# Substitutions in a minibinder against 7-carboxy-7-deazaguanine synthase

The target was 7-carboxy-7-deazaguanine synthase (QueE) from Hyperthermus butylicus.

Target sequence: MSRSARRKTSALNTVLRVVEVFASIQGEGPFTGTYSVFVRLAGCNLRCPFCDTRYAWSLEAGKPLGVEELVEEIARYEPSLVVITGGEPLLQRHPLNSLVEGLESLGLRVQLETNGILPAPARDEQLWRVYHVVSPKDVPVRVPGAKLHPSWVDYARATGRAWFKFLVANEQHVREVAEYVAKLGIPRSRVYIMPLTPEKLDMKELLELHSRIASLAVKWRLNFSPRLHLLVQLP

Starting minibinder: SPEDVIREIDETLAKVFELTAKALEAARRGNLEEAARYLREALELMRKAAELARRIGHEELEREIREYIELIERLIEIIREQRE

In silico complex, binder last:
């Protein structure tokens, strides 16, 4: 069997339900400022009241795309980072592993965004080798049923490839995050606090919130994540 | 009390998410029948949670639970398509 025929056979029935693919800047977390291609997958296992991507909650919001075609589309952007987000991307775990394999074969760096309810990657998954930003939804604003899977802490410790990001609005929220991460044994070096922007803010209010949360990050010795794309008005 | 019911719903949803995790892991290993069994169990629990939310009149929570029921039903269909 030729290499081309083998490759087509292995990926033939691997389809992702994709809401959108676009280029922008990673605005959050450890890769803030990186030229990125975003792949937003359909479907989410949560209905967070503060979600700004509600349009991705339903699997019907996504169009079926073959993994090979998606890899080619992503590659044409020449990204420095591929950000896989959604909804909750791990709901489409099997074809997602195929996408990661395709992207890695081209030398593309991949970051996954997840709410951490589904388990961290196993050692035999392609997802094991990519970066993960985990946003638990059980603190400070608890979403019903949300619970961080304990495997994410083990994965972060074993690989150094996971970080934990929390939306906060004030110091009480930061205190709750600090207590939560201490209880779970998550090192501060892996923790980001980020401004919770509950509704449309004007630029002055957005900057004031960023300043306040950044000051709290210094006070509590946690990493600060901006929402840079909001500050520079990019998607 | 309504607070006790909400706590039961929260615990039930956490179990559903655990079953969903087991289903996706089984499917990754090629155990599609096992995956479907986990999701059918999750579906039964979600229907219980939806009924609990309805009983206490929590319309927004009930709507959210029913949307997740649709998600689980679609995951079962996707798994069945892989078996065929």

All structures and binding outcomes described here were predicted by computer, and none was measured.

## Round 1: L24Y/L75V

In the binder, Leu24 rested against target Leu91 and Leu118, while Leu75 grazed target Leu59 and Leu91. With L24Y/L75V, predicted affinity decreased sharply, and the starting design remained the baseline. The variant could not be placed reliably on the target, so no contacts explained the loss.

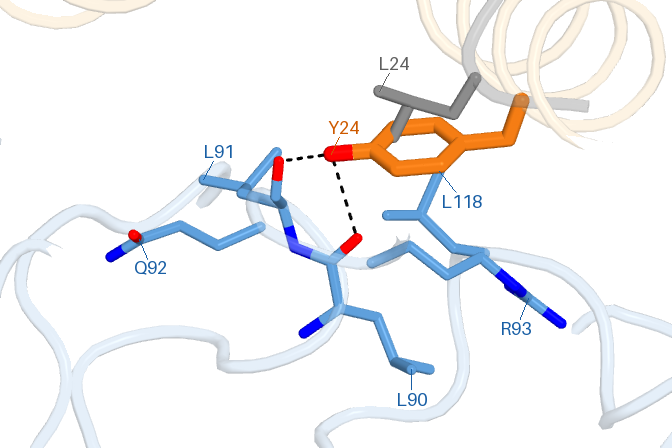
L24Y, with the old side chain in gray, the new one in orange, and target residues including Leu91, Arg93 and Leu118 in blue. Only one of the repeated predictions is pictured each time, with dashes for its possible hydrogen bonds; the description keeps to bonds found in a majority of the models.

## Round 2: F17W/L24Y

L24Y was next paired with F17W, replacing a phenylalanine that lay against target Asn45, Leu46, Ile117 and Gly145. The pair was predicted to bind much more tightly and became the baseline. Trp17 contacted target Asn45 and Ile117, and Tyr24 met target Arg93. Since Tyr24 had also appeared in the previous round, the broader indole ring was the likelier source of the gain, though it was not tested alone.

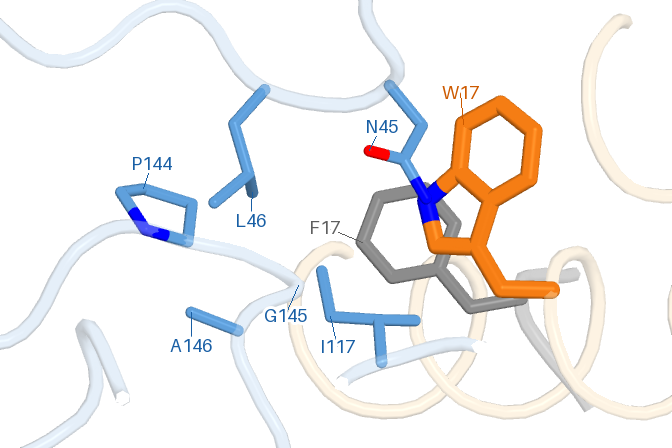
F17W among target Asn45, Leu46, Ile117 and Gly145.

## Round 3: W17L

W17L replaced the ring lying against target Asn45 and Ile117 with a smaller, aliphatic side chain. It was predicted to be strongly deleterious, and Trp17 stayed. No dependable binding orientation emerged, suggesting that this patch needed a large, flat partner.

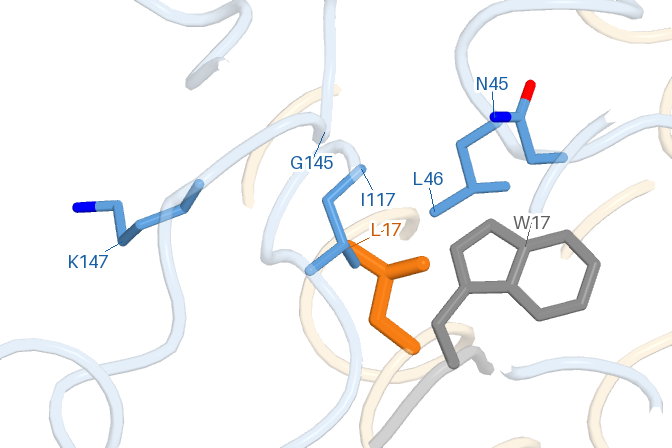
W17L near target Asn45, Leu46 and Ile117.

## Round 4: Y24L/E64M

Before these substitutions, binder Tyr24 touched target Arg93, and binder Glu64 touched target Arg47. Y24L/E64M outperformed the baseline in silico and replaced it. Leu24 reached target Leu91 as well as Arg93, while Met64 spanned target Arg47 and Pro144. Binder Arg28 also gained a salt bridge to target Glu125. Better nonpolar packing at either substituted position may have helped.

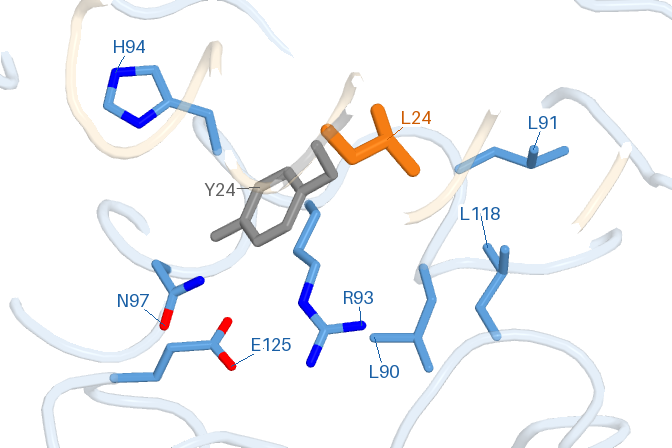
Y24L beside target Leu91, Arg93 and Leu118.

## Round 5: M64E/Q82L

M64E removed the methionine touching target Arg47 and Pro144, and Q82L replaced a glutamine that brushed target Lys8, Val15 and His94. Predicted affinity probably decreased, so neither was kept. Leu82 met target Leu12, but Glu64 retained only target Arg47, and the salt bridge to target Glu125 disappeared. These losses may have outweighed the new contact.

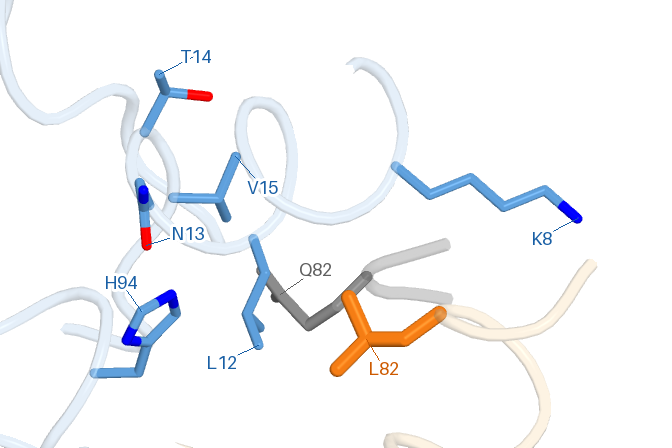
Q82L near target Lys8, Leu12, Val15 and His94.

## Round 6: M64L

M64L exchanged the flexible methionine beside target Arg47 and Pro144 for a branched leucine. The variant was predicted to bind far more weakly and was discarded. Its placement on the target was uncertain. Because both methionine and glutamate had been accommodated here, side-chain shape may have mattered more than hydrophobicity.

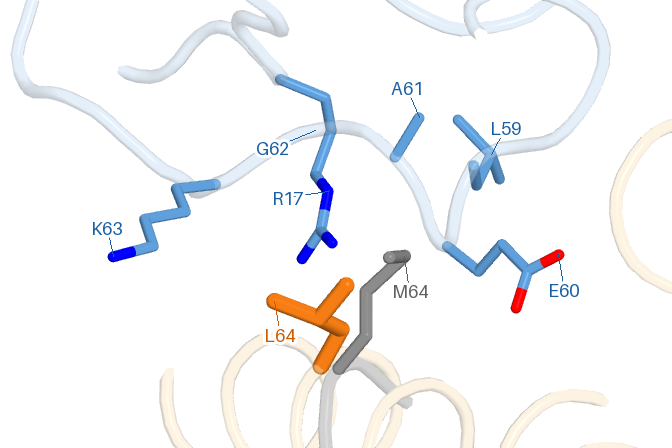
M64L, with the old binder superimposed on the new pose, near target Arg17, Leu59 and Glu60.

## Round 7: M64E/L75F

M64E again altered the contact with target Arg47 and Pro144, now alongside L75F at a leucine that leaned on target Leu59. Predicted affinity increased, and both substitutions were carried forward. Phe75 lay against target Leu91, Glu64 kept target Arg47, and binder Trp17 gained a hydrogen bond to the backbone of target Asn45. The new interactions may have offset losses elsewhere, including the salt bridge to target Glu125. Methionine was evidently dispensable.

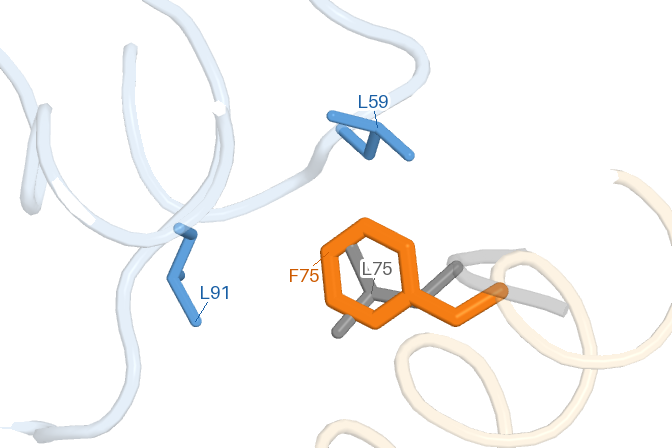
L75F beside target Leu59 and Leu91.

## Round 8: A14S/F75L

A14S added a hydroxyl to an alanine touching target Lys147, while F75L removed the ring against target Leu91. The combination was predicted to be slightly beneficial and became the baseline. Ser14 only skimmed target Gly145 and Lys147, Leu75 returned to target Leu59, and binder Arg28 regained its salt bridge to target Glu125. That restored pairing perhaps contributed, but neither substitution could be credited separately.

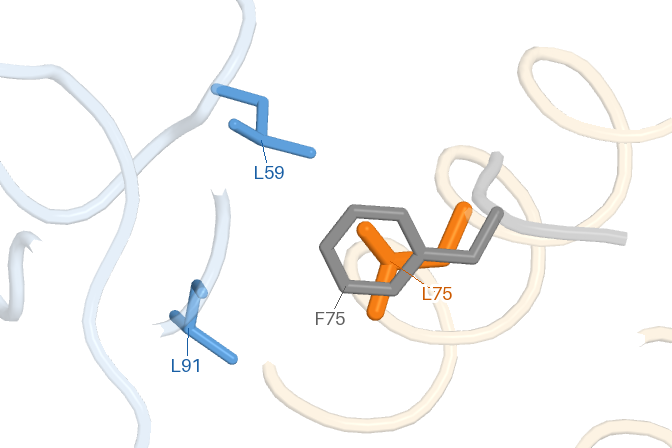
F75L beside target Leu59 and Leu91.

## Round 9: S14E

S14E introduced a negative charge where serine had lightly touched target Gly145 and Lys147. It was predicted to be neutral, and Ser14 was retained. Glu14 formed a salt bridge with target Arg142 and sat more closely against Gly145 and Lys147. The cost of stripping water from the charges may have cancelled their attraction.

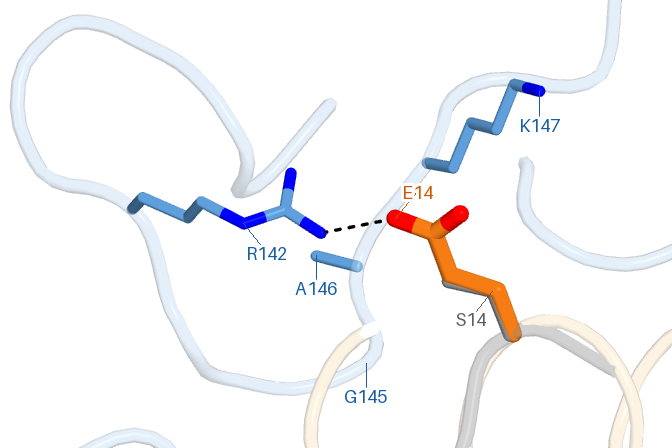
S14E near target Arg142, Gly145 and Lys147.

## Round 10: A36E/L39Q/E77R

These substitutions changed Ala36 and Leu39 in the binder's second helix and Glu77 in its third, none of which consistently touched the target. Predicted affinity was essentially unchanged, and the baseline stood. The new side chains also stayed clear of the target, which probably explained the tolerance.

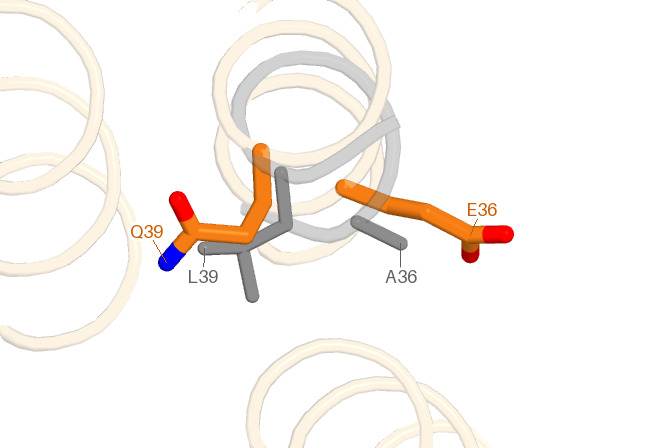
A36E/L39Q, with no target residue close enough to be drawn.

## Round 11: L13M/S14A

Binder Leu13 nestled against target Pro144 and Gly145, next to the light contacts of binder Ser14. L13M/S14A underperformed in silico and was dropped. Met13 merely grazed target Gly145, Ala14 made no lasting contact, and binder Trp17 lost its hydrogen bond to the target Asn45 backbone. A looser fit against the Pro144 loop was a plausible cause.

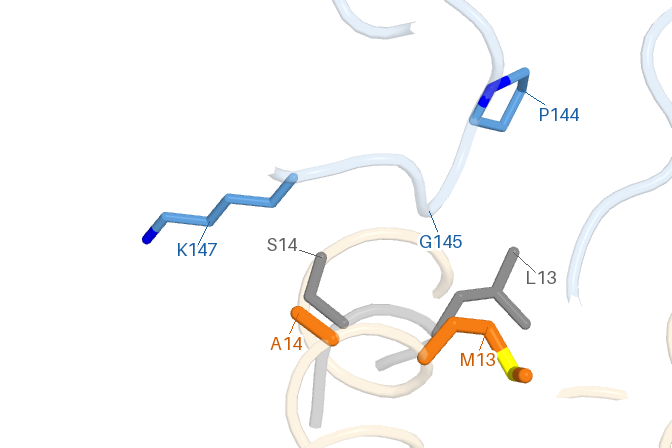
L13M/S14A near target Pro144, Gly145 and Lys147.

## Round 12: S14A/E60Y

S14A removed the hydroxyl near target Gly145 and Lys147, and E60Y replaced a binder glutamate with no regular target partner. This design was predicted to bind more weakly, leaving the baseline in place. Ala14 brushed target Gly145 and Tyr60 brushed target Arg47, contacts too marginal to explain the decline.

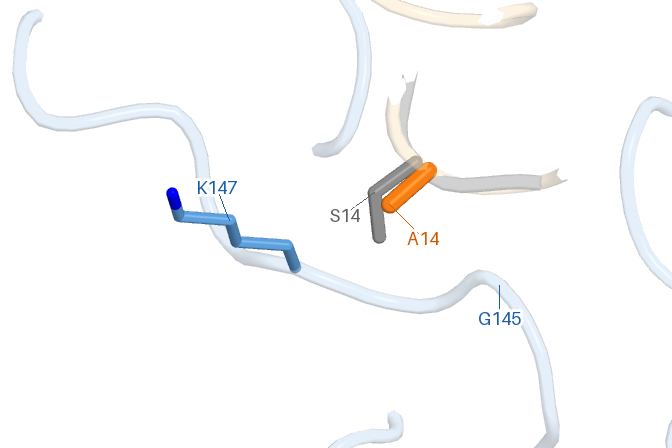
S14A near target Gly145 and Lys147.

## Round 13: R7E/S14A

The same serine substitution was combined with R7E, at a binder arginine that did not engage the target. The pair roughly matched the baseline in silico and was not adopted. Glu7 remained unengaged, and Ala14 again skimmed target Gly145. Serine therefore seemed inessential, which pointed toward L13M and E60Y in the preceding losses without isolating either.

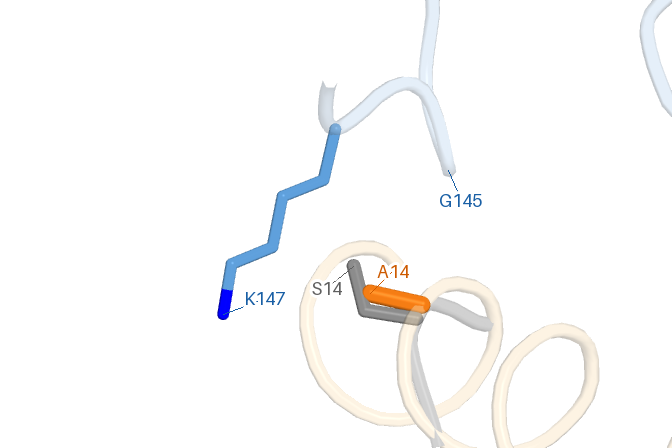
S14A alongside target Gly145 and Lys147.

## Round 14: T20V/A27E

In the binder's first helix, Thr20 just reached target Leu91, and Ala27 had no consistent partner. T20V/A27E increased predicted affinity slightly and became the baseline. Val20 lightly touched target Leu91 and Leu118, while Glu27 settled against target His94. Either a better nonpolar match to the leucines or the longer reach of glutamate could have contributed.

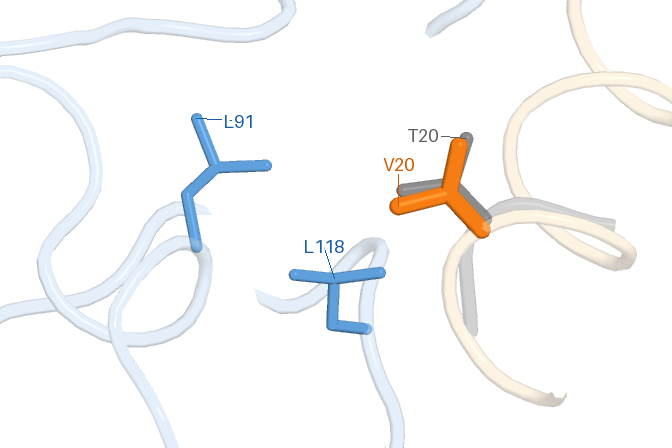
T20V beside target Leu91 and Leu118.

## Round 15: E67W

E67W replaced a binder glutamate that lay along target Arg47 and formed a salt bridge with it. The substitution was predicted to be neutral, so Glu67 stayed. Trp67 still rested on the arginine, and binder Glu27 gained a hydrogen bond to target Asn13. Ring packing and added peripheral contacts may have compensated for the lost charge pair.

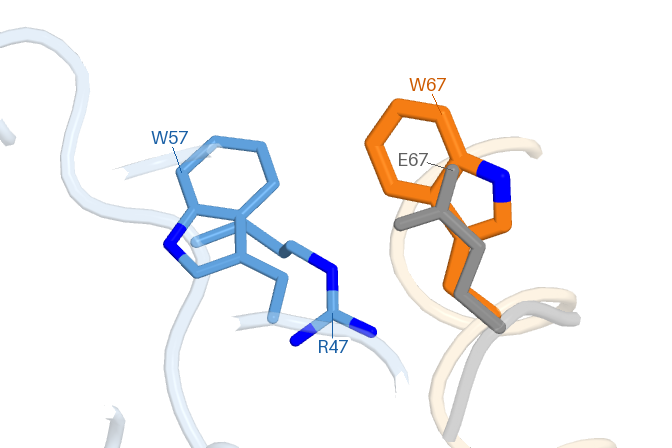
E67W near target Arg47 and Trp57.

## The final design: A14S/F17W/T20V/A27E

The best design came from round 14. It was predicted to bind far more tightly than the starting minibinder, through a confidently modelled interface.

Final sequence: SPEDVIREIDETLSKVWELVAKALEAERRGNLEEAARYLREALELMRKAAELARRIGHEELEREIREYIELIERLIEIIREQRE

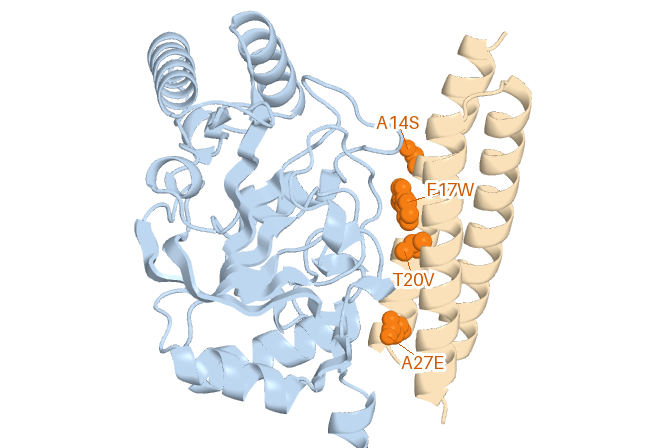
The final complex, with the target in pale blue, the binder in pale orange and the A14S/F17W/T20V/A27E side chains as orange spheres.

## What the target wanted from a binder

The binder's first and third helices carried the interface. The predictions most clearly favored a large aromatic at position 17, with tryptophan against target Asn45 and Ile117. Leucine suited position 13, on target Pro144 and Gly145, and position 24, on target Leu91, Arg93 and Leu118. Position 75 accepted leucine or phenylalanine against the target's Leu59 and Leu91 patch. Binder Val20 and Glu27 together added a small predicted benefit.

Around target Arg47, the predictions accepted glutamate or methionine at binder position 64, and glutamate or tryptophan at 67. Binder Asp10, Arg28 and Arg74 paired with target Arg142, Asp124 and Glu60, respectively, while binder Ala21, Tyr68 and Leu71 supplied packing. These six were never varied, so their importance was inferred from structure alone.

An extra salt bridge from position 14 brought no predicted gain, nor did the substitutions away from the interface in round 10. The combinations L13M/S14A, S14A/E60Y and especially L24Y/L75V were disfavored. The single substitutions that the predictions most clearly warned against were leucine at binder position 17 and leucine at position 64.